The target is the bacterial RNA-binding protein KhpA.

Target sequence: MPEVERLLRYVADSLVEAPERVRIEKEAQGDEDVYTLLLAPDDLGRLIGRHGKTAEALRTLLTAAGRRGDRKVSLRIREQE

Starting binder: EEMSPEDEEILEALYRLFKRIAIRIRRRRRRRRGGEEDEEEVLEELEEILEELERILERISPSMSRYFKPRFKIFFRKFFRILEER

In silico complex, binder last:
């Protein structure tokens, strides 16, 4: 699903201060794609946003992109260890 | 005609993401230039971002593409100027 990964990469790179540290991992589980967005610790809040609203908006768009490919999409947002 | 509830959710999500990105661009440019920014250059950067979001939207929901650009560009330019004065 290149649309989902491209969208996720573009939005994350635009919102964080360290885009070079942004990593995206994809895991397919049946008809579901699970994307894990890994961020520098200081960038976690920038991506999640006030009351989680930025992350919610991103999930809405990713879900819509997945429907075009007949795939369910999940997003996990984690900080790098 | 009126958008479906699903299309409205997509548009609202795009609006929220663009707003967050615009705030980040303004903060970054202010740090680099000491607070006195060329408003035209900020708006040009935002228009490039809107074009990329439109390309993404066309792949997600082609029917939404025709509603996105006029609403976001016009509304965000006005909204962005109000935020600038804060």
């Amino acid at each position: 699903m290149p649309e989902v990964e491209r969208l996720l990469r573009y939005v994350a790179d635009s919102l964080v201060e360290a885009p070079e540290r942004v990593r995206i991992e994809k895991e397919a589980q049946g008809d579901e794609d699970v994307y894990t967005l890994l961020l520098a610790p200081d960038d976690l809040g920038r991506l999640i946003g006030r009351h989680g609203k930025t992350a919610e908006a991103l999930r809405t768009l990713l879900t819509a992109a997945g429907r075009r490919g007949d795939r369910k999409v999940s997003l996990r947002i984690r900080e790098q260890e | 005609e009126e958008m479906s509830p699903e299309d409205e959710e997509i548009l609202e999500a795009l609006y929220r993401l663009f707003k967050r990105i615009a705030i980040r661009i303004r903060r970054r440019r202010r740090r680099r230039r000491g607070g006195e920014e060329d408003e035209e250059e900020v708006l040009e950067e935002l228009e490039e971002i809107l074009e990329e979001l439109e390309r993404i939207l066309e792949r997600i929901s082609p029917s939404m593409s025709r509603y996105f650009k006029p609403r976001f560009k016009i509304f965000f330019r006005k909204f962005f100027r109000i935020l600038e004065e804060r």

All structures and effects described here come from computer predictions, not from measurements.

## Round 1

In the binder's first helix, A13 rests against target A57, T60 and L61, and R16 against target K53 and A57. Is predicted binding better after A13→V/R16→E, or not?

Result: Not. It's worse, and the starting design remains the incumbent. V13 keeps the same neighbors, while E16 loses steady contact. Crowding at 13 or lost packing at 16 could be responsible.

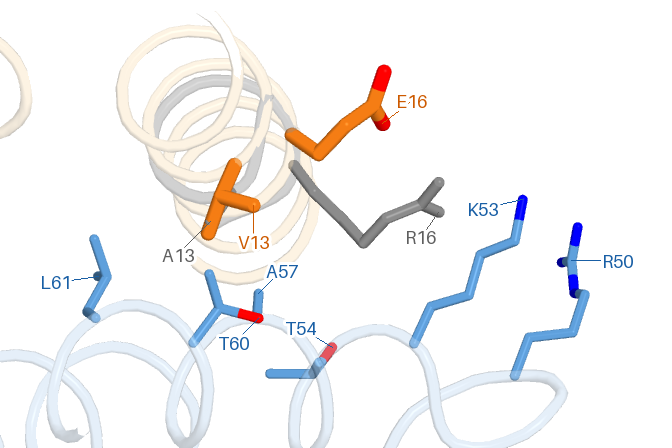
A13→V/R16→E near target K53, A57, T60 and L61, with old side chains gray, new ones orange and target residues blue. Throughout, dashed lines are the polar contacts of just the one model drawn; only those that persist from model to model count as bonds in the text.

## Round 2

Binder L14 touches target L61, and binder R20 hydrogen-bonds to target T54 and the R46 backbone. Assume L14→S/R20→L were introduced. Is binding predicted to drop?

Result: No, it's predicted to stay about level, and neither is kept. The serine only grazes L61, and the leucine leans on T54 without hydrogen bonds. The lost interactions apparently contribute little.

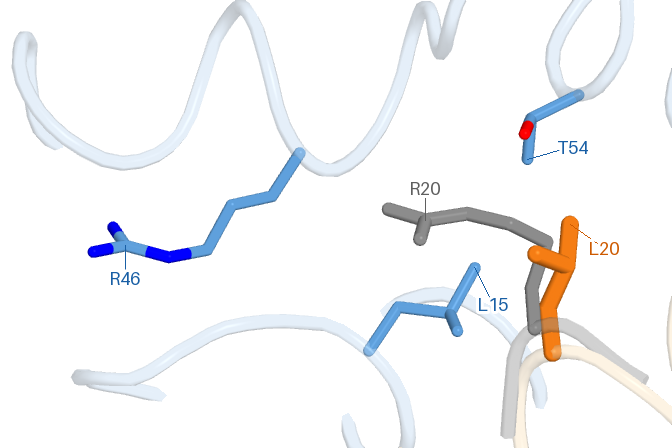
R20→L with target L15, R46 and T54.

## Round 3

Binder R24 hydrogen-bonds to the target's L15 backbone and, like binder R31, forms a salt bridge with target E17. Gain, loss or no change from R24→Y/R31→L?

Result: A large predicted loss, so the incumbent stands. The variant cannot be placed reliably on the target. Removing both positive partners of E17 may cost the binder an anchor.

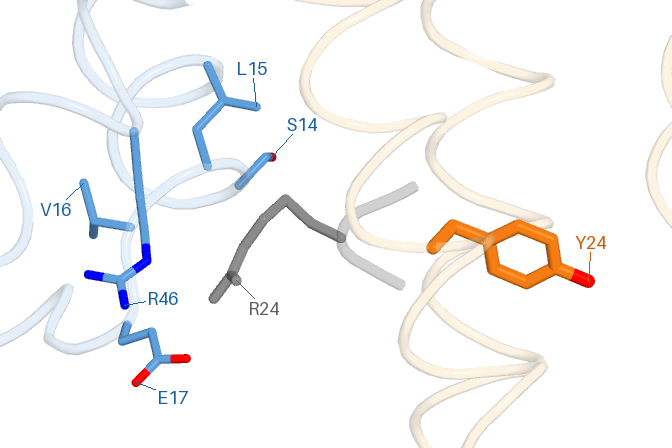
R24→Y laid onto the earlier pose, with target S14, L15, V16, E17 and R46.

## Round 4

Binder R16 lies against target K53 and A57, and binder I21 against target S14 and L15. Does R16→Y/I21→M make the binder bind better?

Result: Yes, predicted binding goes up, and this becomes the incumbent. Y16 meets target K53 and T54, while M21 adds target Y10 and V11 to its neighbors. Flexible methionine may fill this largely nonpolar patch better, and tyrosine removes a positive charge beside K53. Either could explain the gain.

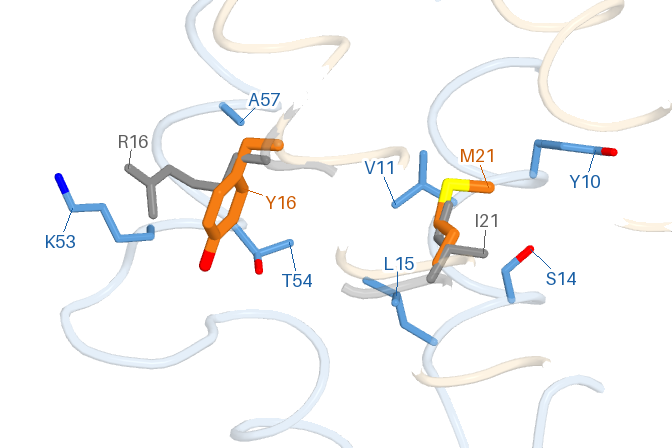
R16→Y/I21→M with target Y10, V11, S14, L15, K53, T54 and A57.

## Round 5

Binder A13 faces target A57, T60 and L61, while binder R24 bonds to target E17 and the L15 backbone. Does A13→L/R24→Y affect binding?

Result: It seems to: predicted binding weakens greatly, and both are discarded. L13 keeps alanine's neighbors. Y24 touches target L15 and R46 but makes neither the salt bridge nor the hydrogen bond. Both large losses involving Y24 suggest that arginine matters here, though leucine may also crowd position 13.

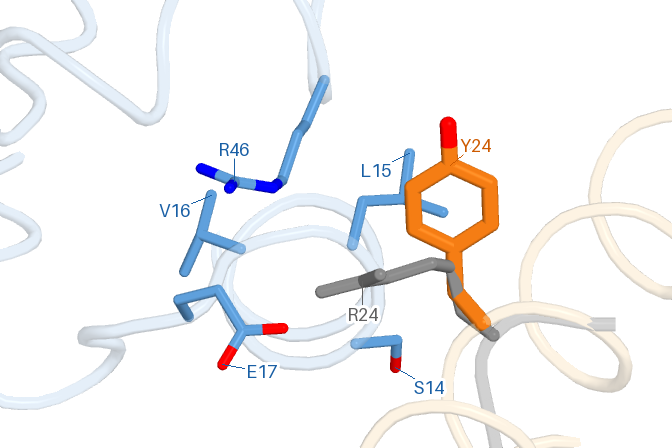
R24→Y with target S14, L15, V16, E17 and R46.

## Round 6

Binder R20 touches target L15 and hydrogen-bonds to T54 and the R46 backbone. In the second helix, E52 contacts target Y10 and forms a salt bridge with target R6. Is predicted binding better after R20→Q/E52→P, or not?

Result: Not better; it's about the same, so the incumbent stays. Q20 only brushes L15 and T54, and P52 retains Y10 alone. The polar bonds seem dispensable, and proline is tolerated despite its tendency to disrupt helices.

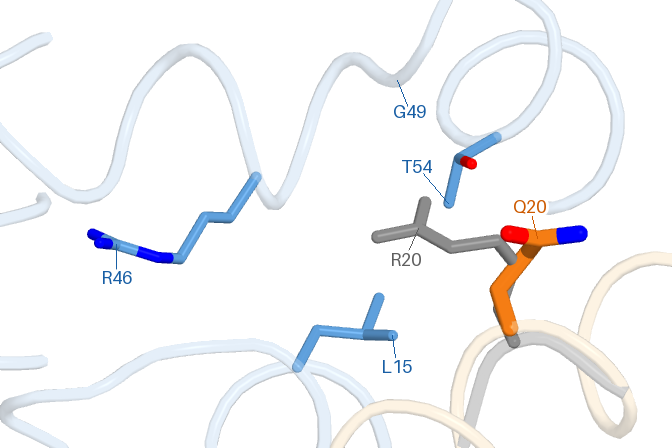
R20→Q with target L15, R46, G49 and T54.

## Round 7

Binder E52 sits against target R6 and Y10. Binder R59 touches target E3 and lies near the like charge of R6. Assume E52→F/R59→A were introduced. Is binding predicted to drop?

Result: No, it's predicted to rise, and both enter the incumbent. F52 covers target R6, L7 and Y10. A59 keeps the E3 contact and a backbone hydrogen bond to target R68. Aromatic packing, relief of charge repulsion, or both may outweigh the lost salt bridge at 52.

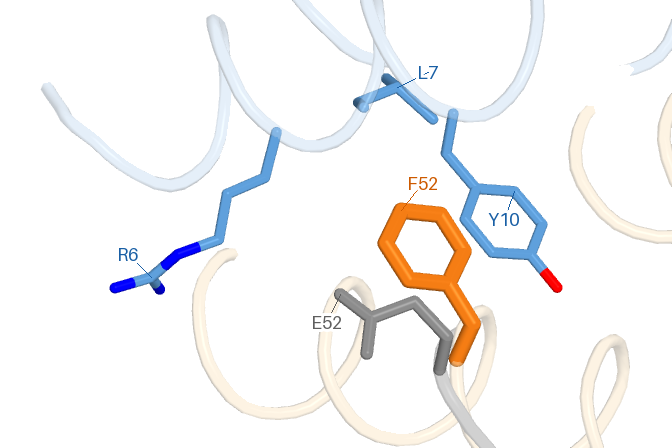
E52→F with target R6, L7 and Y10.

## Round 8

Binder Y16 touches target K53 and T54, and binder L17 nestles among target V11, A57 and L58. Gain, loss or no change from Y16→L/L17→W?

Result: A large predicted loss, and neither is kept. No dependable bound arrangement emerges. Tryptophan may be too bulky for leucine's site, although the tyrosine's removal could also contribute.

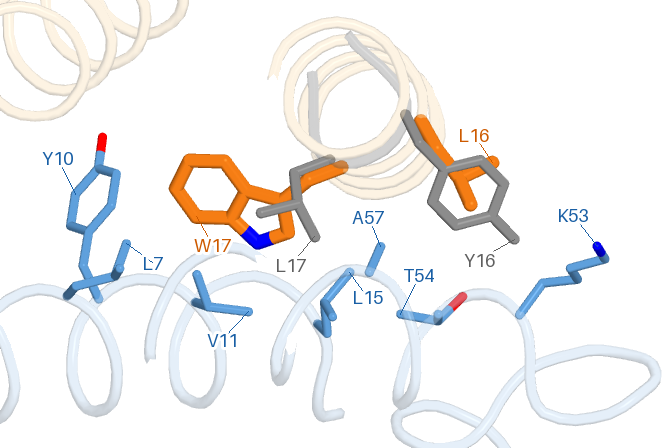
Y16→L/L17→W with target L7, Y10, V11, L15, K53, T54 and A57.

## Round 9

In the binder's second helix, I56 contacts target E3 and L7, and I60 contacts target L61, A64 and A65. Does I56→L/I60→E make the binder bind better?

Result: No, it's predicted to bind worse, and the incumbent holds. The binder shifts, neither new residue keeps steady contact, and F52 leaves target R6 and L7. A charged glutamate probably suits the nonpolar patch poorly, but leucine's different shape may matter too.

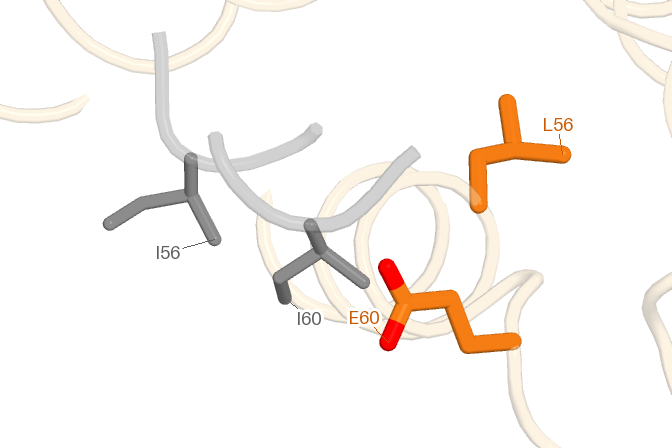
I56→L/I60→E, with the old binder laid onto the new pose and no target residue close enough to draw.

## Round 10

Binder A13 sits against target A57, T60 and L61, and binder R28 hydrogen-bonds to the target's S14 backbone. Does A13→E/R28→Q affect binding?

Result: It seems to: predicted binding weakens sharply, so both are dropped. E13 brings a charge among the same, mostly nonpolar neighbors, and Q28 merely skims target S14 and V16. Valine, leucine and glutamate at 13 all accompany losses, suggesting a tight site, though none is tested alone.

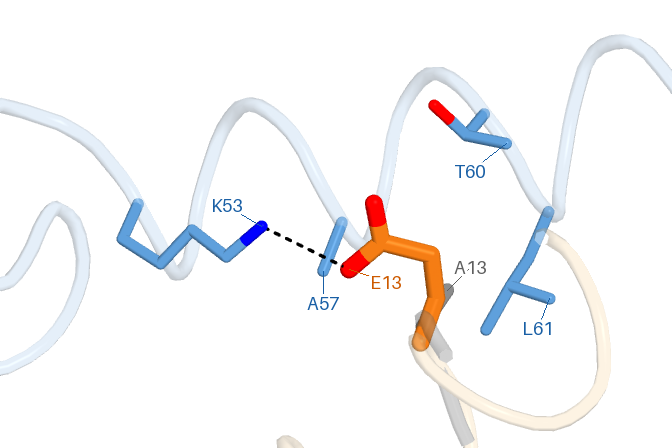
A13→E with target K53, A57, T60 and L61.

## Round 11

I25 and R29, in the binder's first helix, have no steady target contact. Is predicted binding better after I25→V/R29→L, or not?

Result: Better, yes, and the pair is carried forward. V25 and L29 make no lasting contact either, so the interface does not explain the gain.

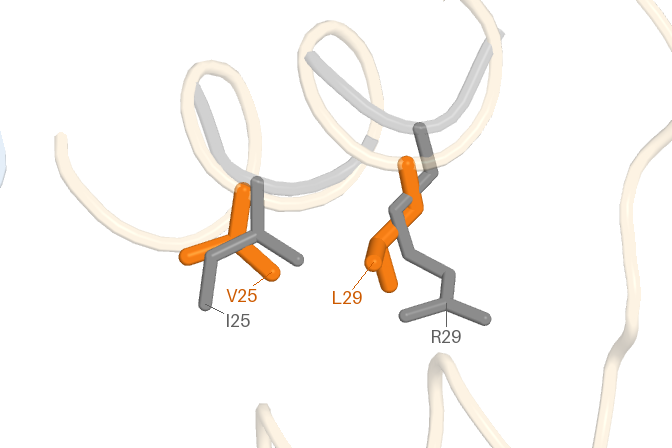
I25→V/R29→L, with no target residue close enough to draw.

## Round 12

Binder Y16 lies beside target K53 and T54, and binder L17 against target V11, A57 and L58. Assume Y16→I/L17→N were introduced. Is binding predicted to drop?

Result: Yes, it's predicted to drop steeply, and the incumbent stays. The variant has no trustworthy placement. Polar asparagine is probably a poor match for leucine's greasy surroundings, and the ring at 16 is gone as well.

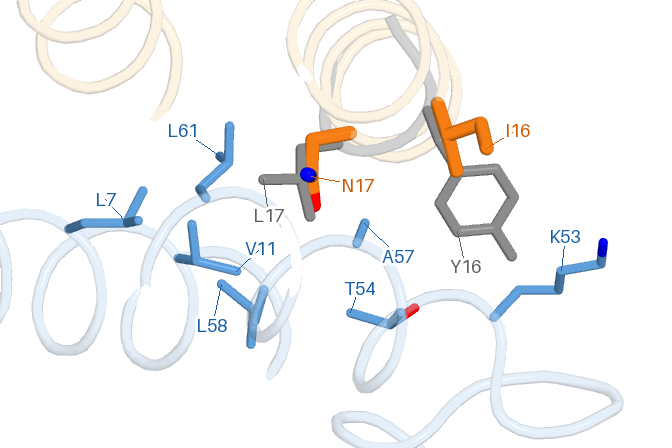
Y16→I/L17→N laid onto the earlier pose, with target L7, V11, K53, T54, A57, L58 and L61.

## Round 13

Neither E44 in the binder's second helix nor K69 in its third steadily touches the target. Gain, loss or no change from E44→R/K69→R?

Result: A predicted gain, making this the new incumbent. Neither arginine engages the target steadily. An effect on the binder's own fold or charge is possible, but the contacts offer no explanation.

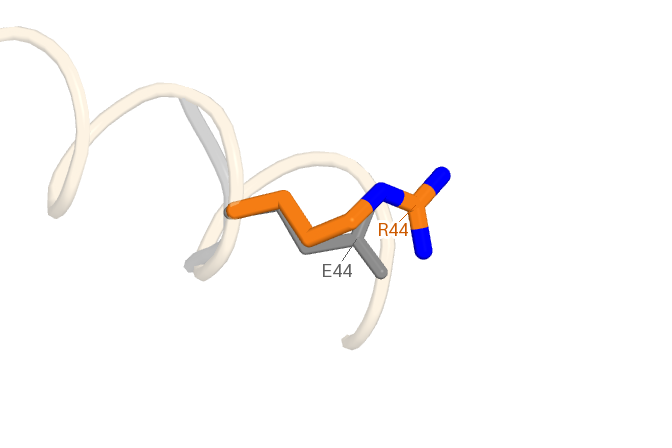
E44→R, with no target residue near enough to show.

## Round 14

Binder A59 touches target E3 and hydrogen-bonds through its backbone to R68, while binder I60 rests on target L61 and A65. Does A59→H/I60→E make the binder bind better?

Result: No, it's predicted to bind far worse, and neither is kept. The binder moves, both positions lose steady contact, and binder A13 parts from target L61. Glutamate at 60 again accompanies a shifted pose, which points to a need for nonpolar packing there. Histidine may add to the damage.

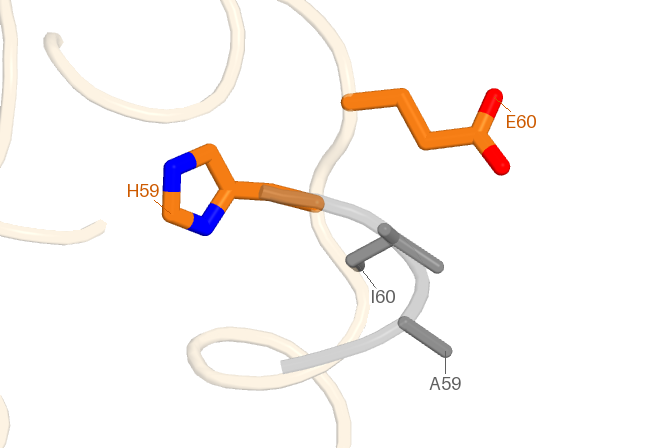
A59→H/I60→E, with the old binder laid onto the new pose and no target residue near enough to show.

## Round 15

Binder I10 contacts target A64, and binder E48 grazes target Y10. Does I10→V/E48→R affect binding?

Result: It doesn't appear to in the prediction, so the incumbent remains. V10 lightly touches target T60, L61 and A64, and R48 still only grazes Y10. These contacts may be peripheral enough to tolerate a smaller nonpolar residue and a reversed charge.

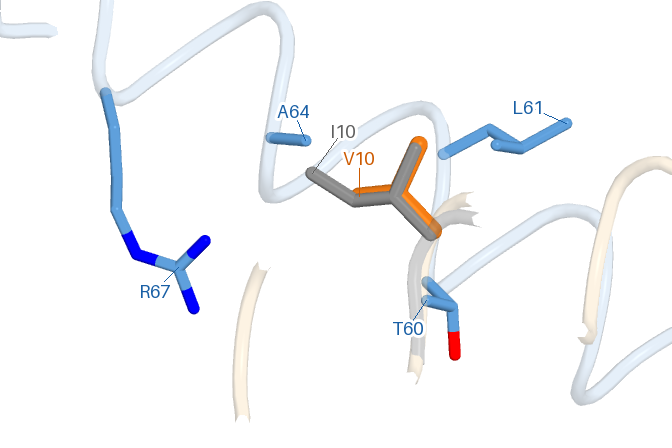
I10→V with target T60, L61, A64 and R67.

## Round 16

E1, at the binder's tip, has no steady target contact, and binder E6 just brushes target R67. Is predicted binding better after E1→S/E6→D, or not?

Result: Not better; it's essentially unchanged, and neither is adopted. S1 stays free, and D6 preserves both the negative charge and the faint R67 contact, which probably explains the lack of effect.

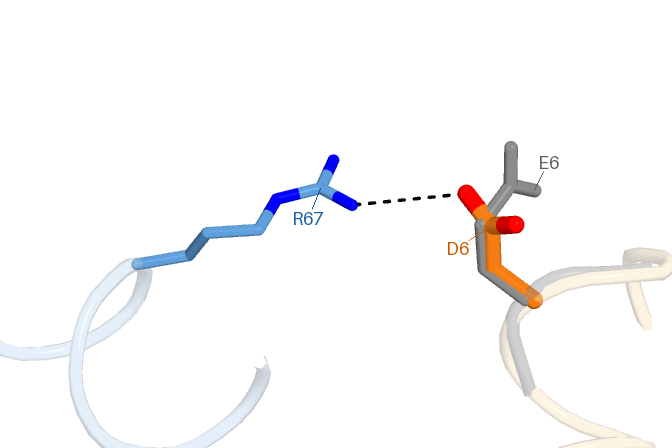
E6→D with target R67.

## Round 17

Binder I10 leans on target A64, and P62, in the binder's third helix, on target R68. Assume I10→T/P62→Q were introduced. Is binding predicted to drop?

Result: Yes, it's predicted to drop, and the incumbent holds. T10 only skims target T60, L61 and A64, and Q62 hardly reaches R68. Since similarly sized valine is tolerated at 10, threonine's polarity or the loss of rigid proline is a likelier cause than size.

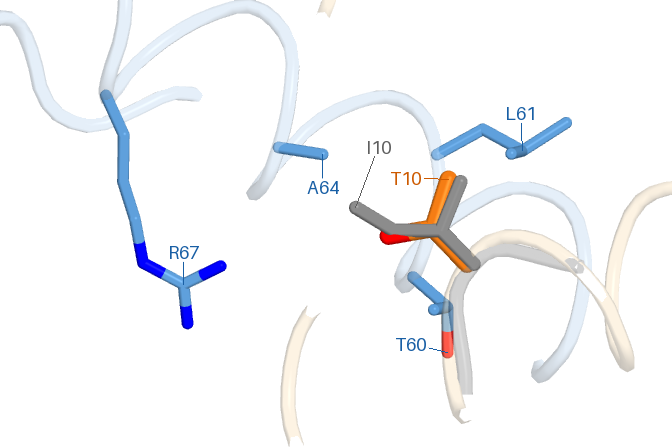
I10→T with target T60, L61, A64 and R67.

## Round 18

Binder Y16 contacts target K53 and T54, and binder L17 contacts target V11, A57 and L58. Gain, loss or no change from Y16→E/L17→Y?

Result: A large predicted loss, so both are discarded. Again the binder finds no reliable position. Tryptophan, asparagine and tyrosine at 17 all accompany this outcome, suggesting that the site needs leucine's size and nonpolar character, although position 16 changes each time too.

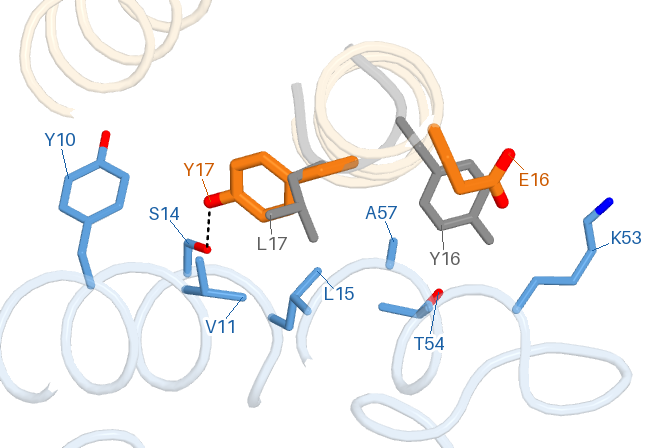
Y16→E/L17→Y laid out with target Y10, V11, S14, L15, K53, T54 and A57.

## What the target wants

The best design is the incumbent from round 13, predicted to bind far better than the start. It carries R16→Y/I21→M, E52→F/R59→A, I25→V/R29→L and E44→R/K69→R.

Final binder: EEMSPEDEEILEALYYLFKRMAIRVRRRLRRRRGGEEDEEEVLRELEEILEFLERILEAISPSMSRYFRPRFKIFFRKFFRILEER

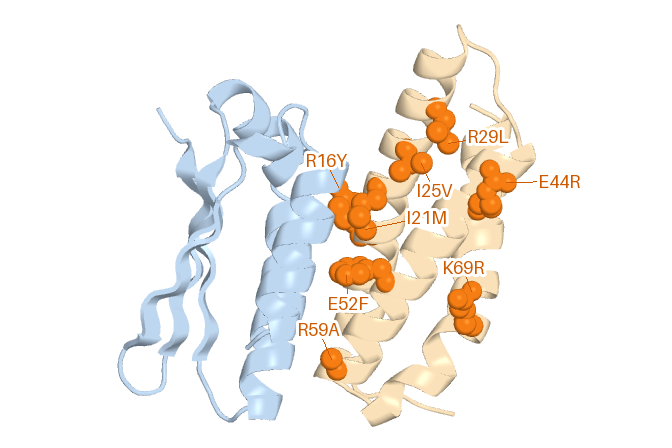
The final complex, with the target pale blue, the binder pale orange and side chains that differ from the start as orange spheres.

The predictions favor nonpolar side chains fitted closely to the target's helices. On the binder's first helix, that means small A13 against target A57, T60 and L61, and L17 against target V11, A57 and L58. They also favor aromatic Y16 by target K53 and T54, and flexible M21 across target Y10, V11, S14 and L15. On the second helix, they favor aromatic F52 over target R6, L7 and Y10, small A59 by target E3, and nonpolar I56 and I60 against target L7, L61 and A65.

Among polar contacts, binder R24 has the strongest support, bonding to target E17 and the L15 backbone. Binder R28 and P62 may also be worth keeping, whereas binder positions 1, 6, 14, 20 and 48 tolerate the replacements tried.

Because replacements come in pairs, each individual preference is an inference. The predictions argue against enlarging binder residue 13, placing a bulky or polar residue at 17, trading arginine for tyrosine at 24, or introducing a negative charge at 60.